User: The target is an acyl-CoA thioester hydrolase from Castellaniella: MPPDRTNPPGELSIRVYYEDTDAGGVVYYANYLKFFERGRTEWLRALGMDQHTLATQERMMFVVKHADIAYRQPARLDDRILVRTAVTGLGASTIRFGQQALRDDTLLASADIQVCTVHALSFKPIRLSPSIRDLLEKALH

The starting binder is a nanobody: QLQLVESGGGLVQAGGSMRLSCAASRNVYELRVGWHRQAPGKQRELVAKIVFGRTDYADSVKGRFTISRDNTKNTVYLQMNSLKVEDTAVYYCAAIDIFEKREYWGQGTQVTVSS

Co-folded model of the target and the binder:
């Protein structure tokens, strides 16, 4: 029986600062991409997939190929946003993530994000290694 | 906490079309919603699923069935075209909350395809 029975959904709490807001006093919509990126980064780290180490030792990086975001409610200065991250699909060189941004129990935004695994130097697509694929498959629903 | 109610089943002639509906008691965009079916004497099988914007289908229904959702009505649909007698089964709507790791199942709706 595998000893790790925790595949956390990847929860990251983010405080909205002035730098995140626009002239209307709400989070500028493009900044959700940054919140979601941080969520994916911490999700991967929790699985032992530190992106700096992957790039330098495995010569592998993750790049966003496609992002589909639905915005439902605004977030404002000093809100606490919970970013939730889950893997929803795997291809040969791709990972698909489902992500949410919540304030308390209110859904602010949700995202369907496809990333591609690429060689760190050439930037060309590469296949997921068997060990990385196995880790990601255990996190799939 | 989440209730799913299937509707739209019934009797249809082979070659015909039918749309099943799965009404959810709350928004299910972030859930993995799937249609499963169970024919008499067979095991339940996944037919189609949708999570966020991604859809997937069993090989036996590709090109004939389409899963979709209307988030304003909290409803997931299965459009079934070019129906065959082999599609006769009880069809179940199921949702998996991938963040809470919970499964929710509807009661099922009978689809009967006559030759």
């Amino acid at each position: 029986m595998p000893p790790d029975r925790t595949n956390p959904p990847g929860e990251l709490s983010i405080r909205v600062y002035y730098e995140d807001t626009d002239a209307g006093g709400v989070v500028y919509y493009a900044n959700y991409l940054k919140f979601f990126e941080r969520g994916r980064t911490e999700w991967l780290r929790a699985l032992g997939m530190d992106q700096h180490t992957l790039a330098t030792q495995e010569r592998m990086m993750f790049v966003v190929k496609h992002a589909d975001i639905a915005y439902r409610q605004p977030a404002r200065l000093d809100d606490r946003i919970l970013v939730r991250t889950a893997v929803t699909g795997l291809g040969a060189s791709t990972i698909r993530f489902g992500q949410q941004a919540l304030r308390d129990d209110t859904l602010l935004a949700s995202a369907d994000i496809q990333v591609c695994t690429v060689h760190a130097l050439s930037f060309k697509p590469i296949r997921l290694s068997p060990s990385i694929r196995d880790l990601l498959e255990k996190a799939l629903h | 906490q989440l209730q799913l109610v299937e509707s739209g089943g019934g009797l249809v002639q082979a070659g015909g079309s039918m749309r099943l509906s799965c009404a959810a008691s709350r928004n299910v965009y972030e859930l993995r919603v799937g249609w499963h079916r169970q024919a008499p004497g067979k095991q339940r099988e996944l037919v189609a699923k949708i999570v966020f914007g991604r859809t997937d289908y069993a090989d036996s229904v590709k090109g004939r069935f389409t899963i979709s959702r209307d988030n304003t009505k909290n409803t997931v649909y299965l459009q079934m075209n070019s129906l065959k007698v082999e599609d006769t089964a009880v069809y179940y709507c199921a949702a998996i909350d991938i963040f809470e790791k919970r499964e929710y199942w509807g009661q099922g709706t009978q689809v009967t395809v006559s030759s």

Where do they meet?

Model: Mostly along the target's strands. From the binder's CDR3 loop, Phe99 lies against target Arg84, Thr85, Ala86 and Gln100, while Glu100 pairs with target Arg84. CDR2 covers a patch around target Thr88, Arg96 and Asp112, and CDR1 reaches target Ser110 and His141.

All structures and outcomes here are computed predictions, untested by experiment. Numbering runs sequentially along each chain, without an antibody scheme, and residues belong to the binder unless marked as the target's.

User: With the start as the incumbent, what does p.Phe99His do?

Model: It is predicted to bind worse. Phe99 rests on target residues 84 to 86 and Gln100, whereas the histidine variant cannot be placed reliably. A smaller, more polar ring may cover that surface less well.

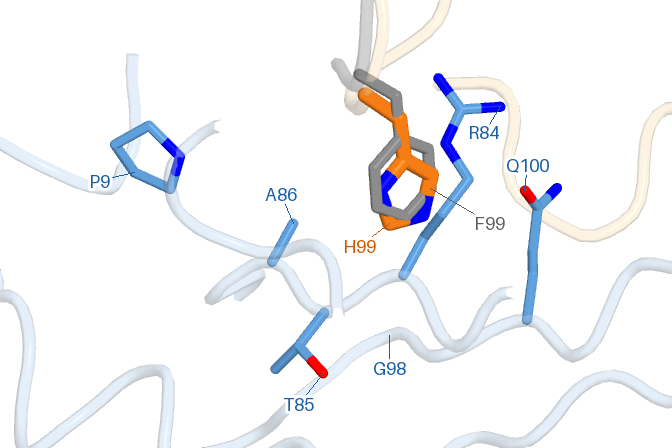
The p.Phe99His substitution near target Arg84, Ala86 and Gln100, with the old side chain gray, the new one orange and target residues blue. Each close-up shows one of several predicted models, with close polar atoms joined by dashes; only those that persist from model to model count as bonds in the text.

User: What about p.Arg32Ile + p.Val51Ile + p.Phe99Gly?

Model: This variant scores far below the incumbent. Originally, Arg32 hydrogen-bonds to the backbone of target His141 and Val51 touches target Thr88. Glycine also removes the whole Phe99 side chain, but the new pose is uncertain and no single substitution can be blamed.

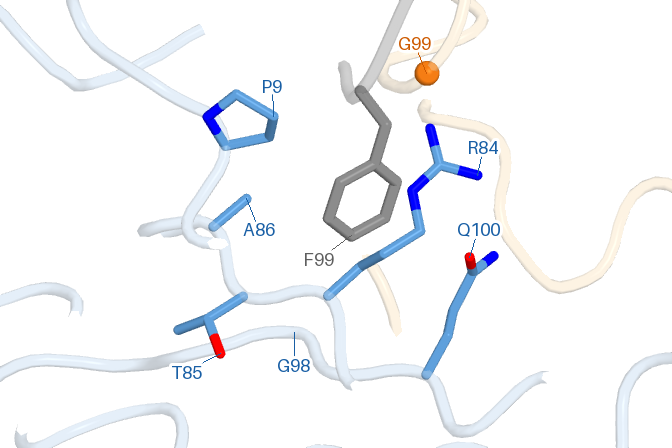
The p.Phe99Gly substitution, overlaid on the earlier pose near target Arg84, Ala86 and Gln100.

User: How does p.Tyr29Gln + p.Phe52Tyr fare?

Model: The pair is expected to reduce affinity. Tyr29 only grazes target Arg72 and Ser110, while Phe52 sits against target Gly98, Ala111 and Asp112. With no dependable pose for the variant, the contacts do not explain the loss.

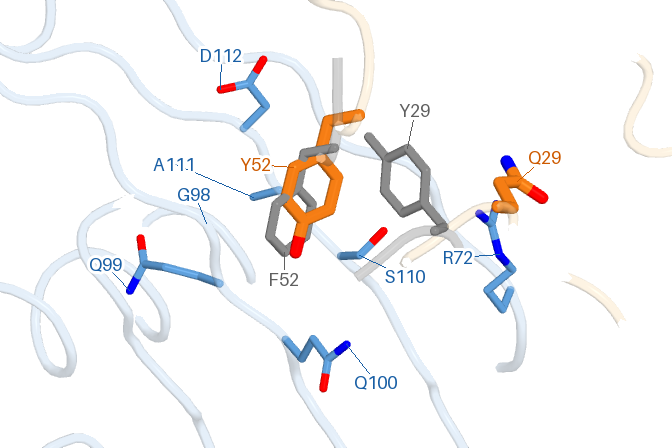
The p.Tyr29Gln + p.Phe52Tyr substitutions with target Arg72, Gly98, Ser110 and Asp112.

User: And p.Phe52Gln alone?

Model: It scores below the incumbent. Flexible, polar glutamine replaces the ring over target Gly98 and Ala111, and its placement is unresolved. Those small target residues plausibly leave a flat surface that suits an aromatic face.

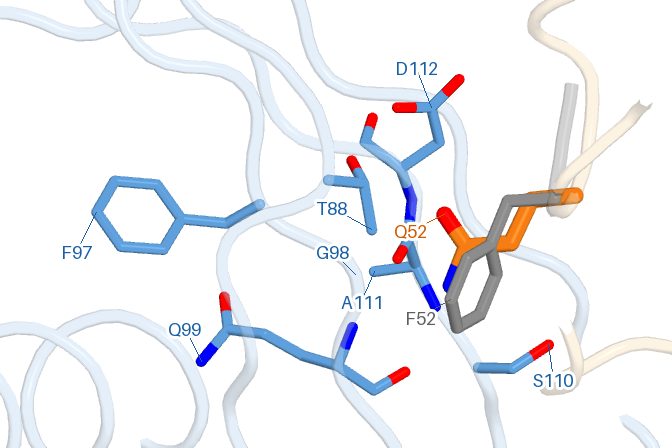
The p.Phe52Gln substitution, overlaid on the earlier pose near target Gly98, Ala111 and Asp112.

User: What happens with p.Glu30Arg + p.Val51Ile + p.Phe52Thr?

Model: Binding is predicted to be worse. The variant reverses a charge beside target Ser110, adds bulk at target Thr88 and removes the ring at position 52. Its contacts are uncertain, and ring loss is only one possible cause.

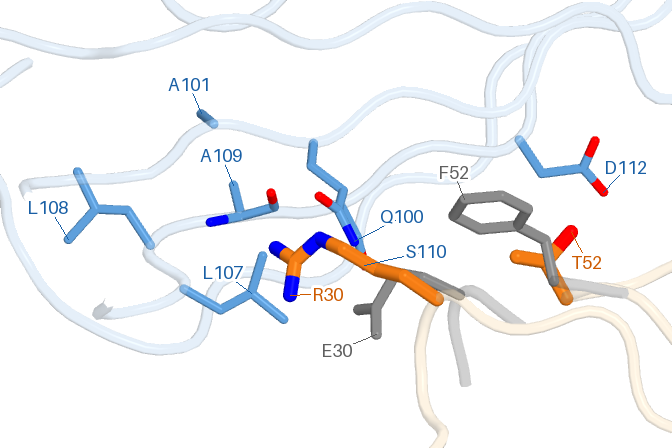
The p.Glu30Arg + p.Phe52Thr substitutions, overlaid on the earlier pose near target Gln100, Ser110 and Asp112.

User: What does p.Phe99Ser give?

Model: A large expected reduction in affinity. No trustworthy pose emerges, and serine is probably too small and polar to replace a ring spanning target Arg84, Ala86 and Gln100.

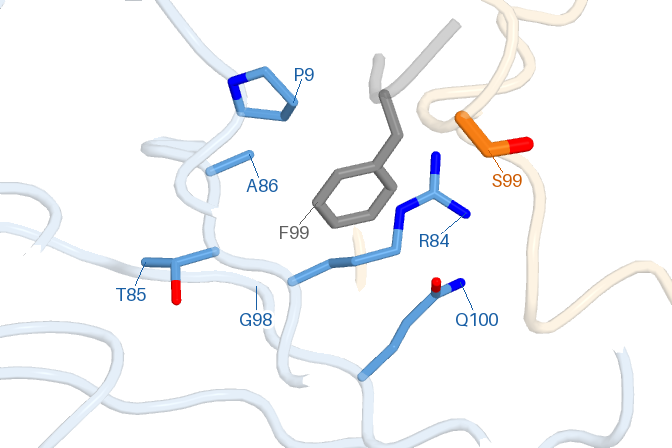
The p.Phe99Ser substitution, overlaid on the earlier pose near target Arg84, Thr85 and Ala86.

User: How about p.Phe52Thr + p.Ile98Leu + p.Phe99Ile?

Model: That scores far below the incumbent. Both phenylalanine rings go, and the side chain touching target Ala86 and His141 at position 98 changes shape. The pose is unsettled, but keeping positions 98 and 99 hydrophobic appears insufficient in this combination.

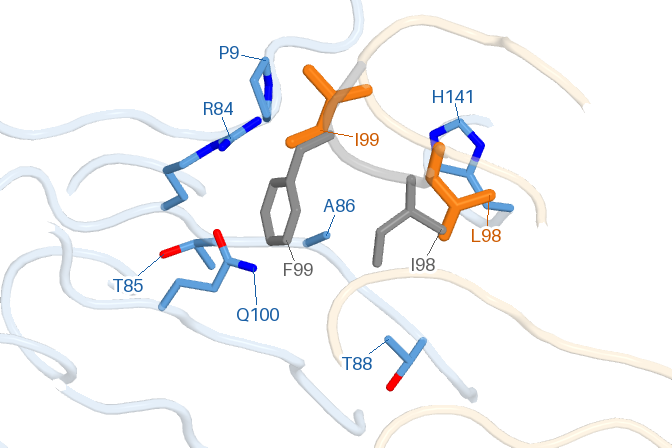
The p.Ile98Leu + p.Phe99Ile substitutions, overlaid on the earlier pose near target Ala86, Gln100 and His141.

User: And p.Gly53Tyr + p.Phe99Gly?

Model: It is predicted to bind far worse. Gly53, whose backbone hydrogen-bonds to target Asp112, gains a bulky side chain while position 99 loses one. Crowding in CDR2 or a gap under CDR3 could be responsible, though no reliable structure distinguishes them.

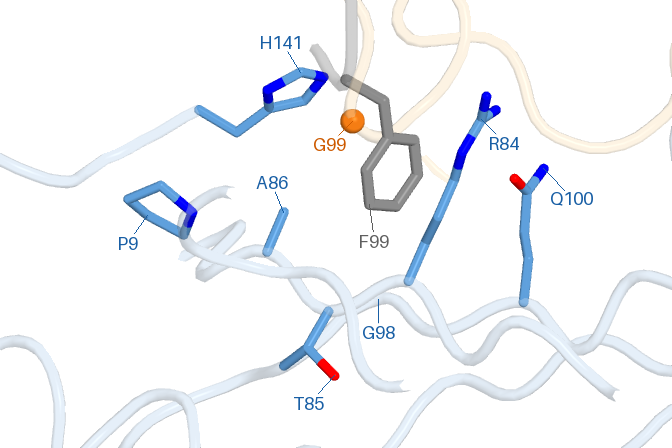
The p.Phe99Gly substitution with target Arg84, Ala86, Gln100 and His141.

User: What is the result for p.Phe99Thr + p.Glu100Trp?

Model: The pair is expected to reduce affinity sharply. Both original residues engage target Arg84, through ring packing and a salt bridge respectively. The variant has no well-defined pose, perhaps because it gives up both holds at once.

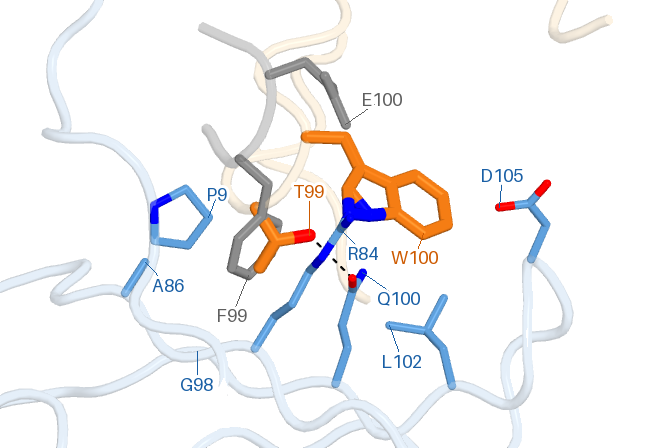
The p.Phe99Thr + p.Glu100Trp substitutions with target Arg84, Gln100 and Leu102.

User: Where does p.Arg32Leu + p.Val51Leu + p.Phe52Thr rank?

Model: It scores below the incumbent. Leucine cannot reproduce the Arg32 hydrogen bond to target His141, position 51 changes shape beside target Thr88, and threonine offers less surface than Phe52. The new contacts are unclear, so any of these may contribute.

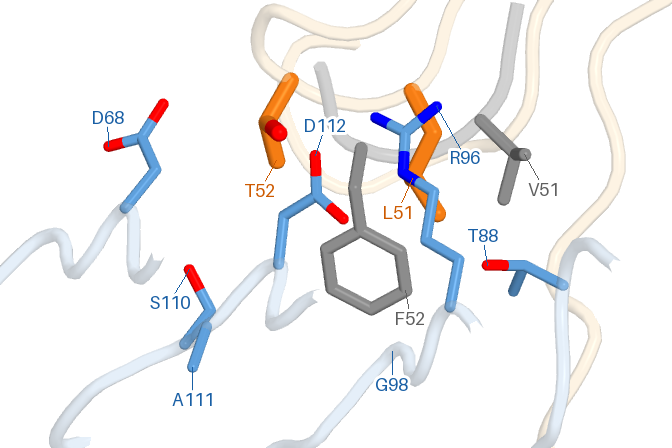
The p.Val51Leu + p.Phe52Thr substitutions with target Thr88, Gly98 and Asp112.

User: What about p.Tyr29Val + p.Phe99Ile + p.Lys101Asp?

Model: Predicted binding is far worse. Besides trimming the peripheral Tyr29, the variant loses the Phe99 ring and reverses the charge next to target His141. It cannot be positioned with confidence. The result fits the other losses at position 99 without isolating that cause.

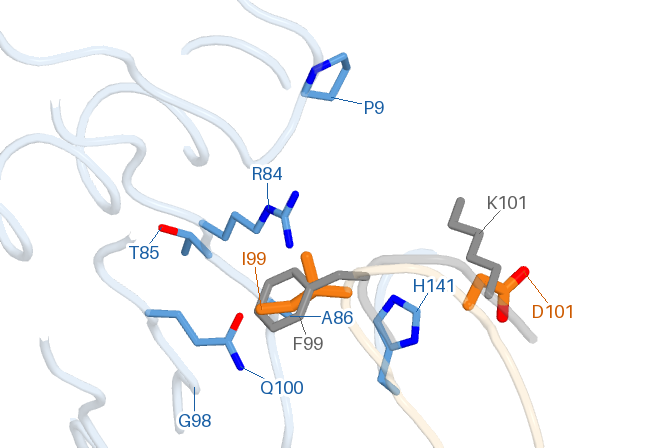
The p.Phe99Ile + p.Lys101Asp substitutions with target Arg84, Gln100 and His141.

User: How does p.Phe52Tyr + p.Ile98Phe fare?

Model: It is predicted to bind better and becomes the incumbent. Tyr52 keeps the contacts with target Gly98, Ala111 and Asp112. Position 98 shifts from target Ala86 and His141 to target Thr88 and Leu140, where a larger ring may find more nonpolar surface.

Elsewhere, Glu30 gains a hydrogen bond to target Gln100, Arg54 gains a salt bridge to target Asp112, and Phe99 reaches target Gly98, while Arg32 loses its bond to target Hi141's backbone. Tyr52 also appears in a losing variant, which makes Phe98 the likelier contributor, but neither is tested alone.

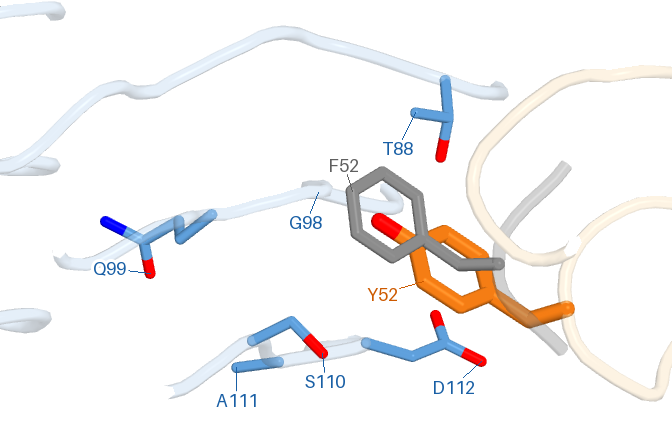
The p.Phe52Tyr substitution with target Gly98, Ala111 and Asp112.

User: On that background, what does p.Phe99Leu + p.Glu100Asp do?

Model: It scores far below the new incumbent. Leucine keeps hydrophobicity without the flat ring, and aspartate keeps the charge with less reach toward target Arg84. The pose is doubtful, but the result suggests that shape or length matters here.

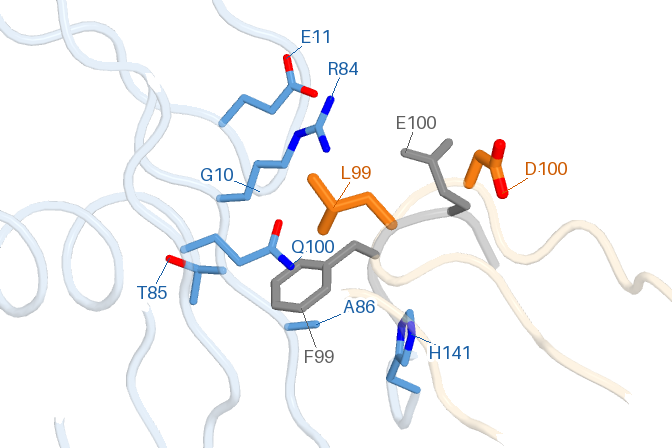
The p.Phe99Leu + p.Glu100Asp substitutions with target Arg84, Ala86 and Gln100.

User: And p.Tyr52Met + p.Phe99Glu + p.Glu100Gln?

Model: This is expected to reduce affinity greatly. It removes both rings flanking target Gly98 and neutralizes the partner of target Arg84. No clear pose results, and burying a charge at position 99 could add to the cost.

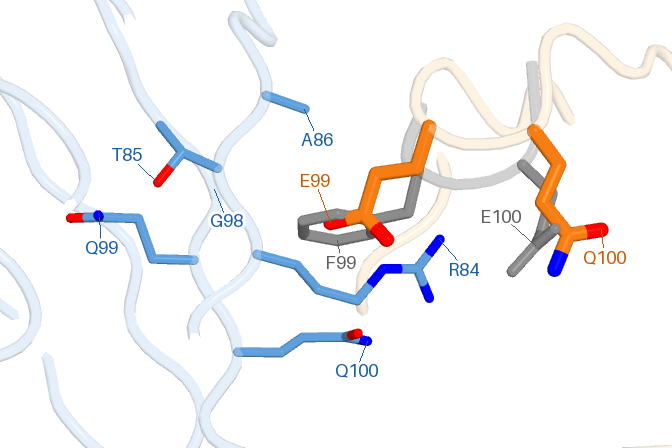
The p.Phe99Glu + p.Glu100Gln substitutions, overlaid on the earlier pose near target Arg84, Gly98 and Gln100.

User: What does p.Val51Ile do by itself?

Model: It scores far above the incumbent and is carried forward. In this background Val51 has no consistent target contact, whereas isoleucine, one carbon larger, settles against target Thr88, probably filling a small gap. The earlier losing variants containing it have a different background and other substitutions, either of which could mask its value.

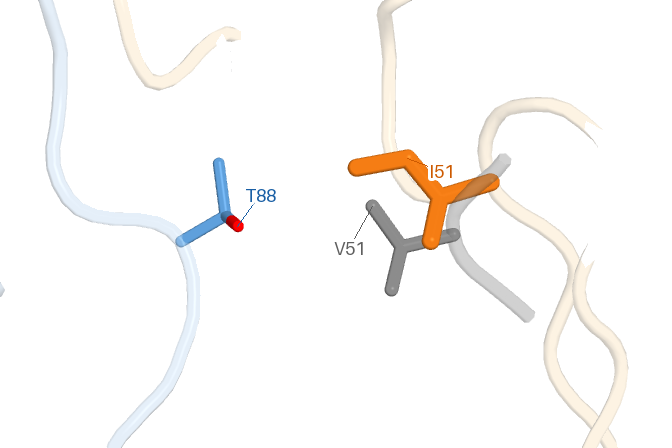
The p.Val51Ile substitution beside target Thr88.

User: How about p.Phe99Tyr?

Model: It is predicted to bind far worse. Tyrosine retains the phenylalanine's contacts and adds hydrogen bonds to the backbone of target Gly98 and Gln99. However, Glu30 leaves target Gln100 for a salt bridge with target Arg72, and Tyr52 loses touch with target Gly98. Accommodating the hydroxyl and stripping away its water may cost more than the new bonds repay.

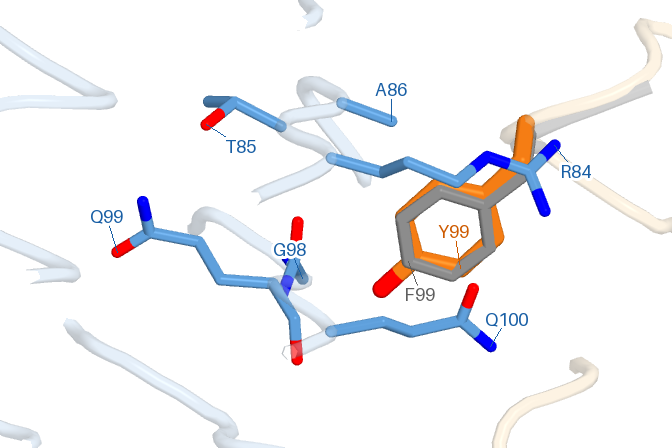
The p.Phe99Tyr substitution with target Arg84, Gly98, Gln99 and Gln100.

User: What happens with p.Arg32Gln + p.Gly53Asn + p.Phe98Tyr?

Model: The set is expected to enhance affinity, and all three join the incumbent. Gly53 has no stable target contact at this stage, while Asn53 hydrogen-bonds to target Asp68. Tyr98 stays against target Thr88 and Leu140, and position 32 makes no lasting contact either way. The new hydrogen bond is a plausible reason, though it is not isolated.

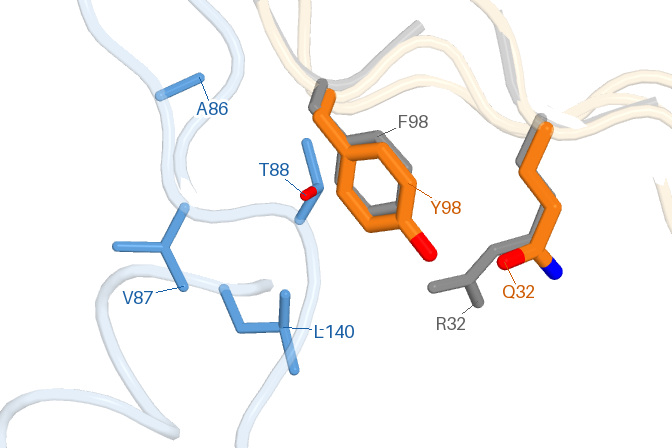
The p.Arg32Gln + p.Phe98Tyr substitutions with target Ala86, Thr88 and Leu140.

User: And p.Arg54Asn?

Model: That variant scores far below the incumbent. Arg54 lies against target Arg96 despite their like charges and forms a salt bridge with target Asp112. Asparagine hydrogen-bonds to both but gives up the charge pair, and Glu30 again trades target Gln100 for target Arg72. The salt bridge seems to outweigh the nearby repulsion, although the Glu30 shift may matter too.

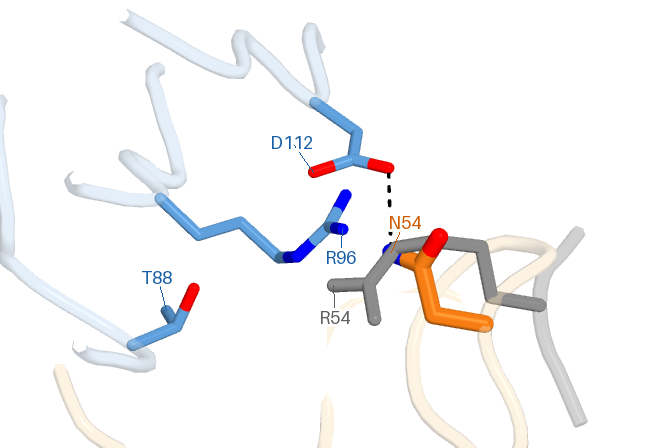
The p.Arg54Asn substitution with target Thr88, Arg96 and Asp112.

User: Which design comes out on top?

Model: The one carrying p.Arg32Gln + p.Val51Ile + p.Phe52Tyr + p.Gly53Asn + p.Ile98Tyr. It is predicted to bind far better than the start, with a confidently modelled interface.

Its sequence is: QLQLVESGGGLVQAGGSMRLSCAASRNVYELQVGWHRQAPGKQRELVAKIIYNRTDYADSVKGRFTISRDNTKNTVYLQMNSLKVEDTAVYYCAAIDYFEKREYWGQGTQVTVSS

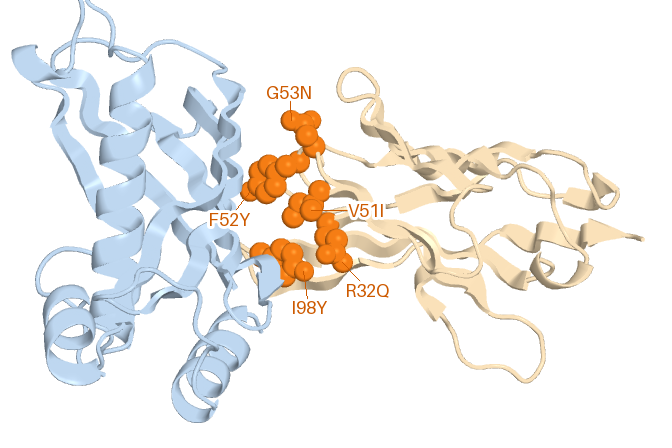
The whole final complex, with the target pale blue, the binder pale orange and side chains that differ from the start as orange spheres.

User: What does this target want from a binder?

Model: The predictions favor nonpolar and aromatic side chains across its strands, flanked by charge pairs. Single substitutions give the firmest support to Phe99 between target Ala86 and Gln100, Ile51 against target Thr88, a long, positive Arg54 reaching target Asp112, and a ring at position 52 over target Gly98 and Ala111.

Less direct evidence favors an aromatic at position 98 beside target Thr88 and Leu140, Glu100 paired with target Arg84, a hydrogen-bond donor at position 53 for target Asp68, and Glu30 bonded to target Gln100 and Ser110.

The predictions argue against removing the ring at 52, swapping Arg54 for a short neutral residue and, above all, replacing Phe99, even with a tyrosine that adds hydrogen bonds.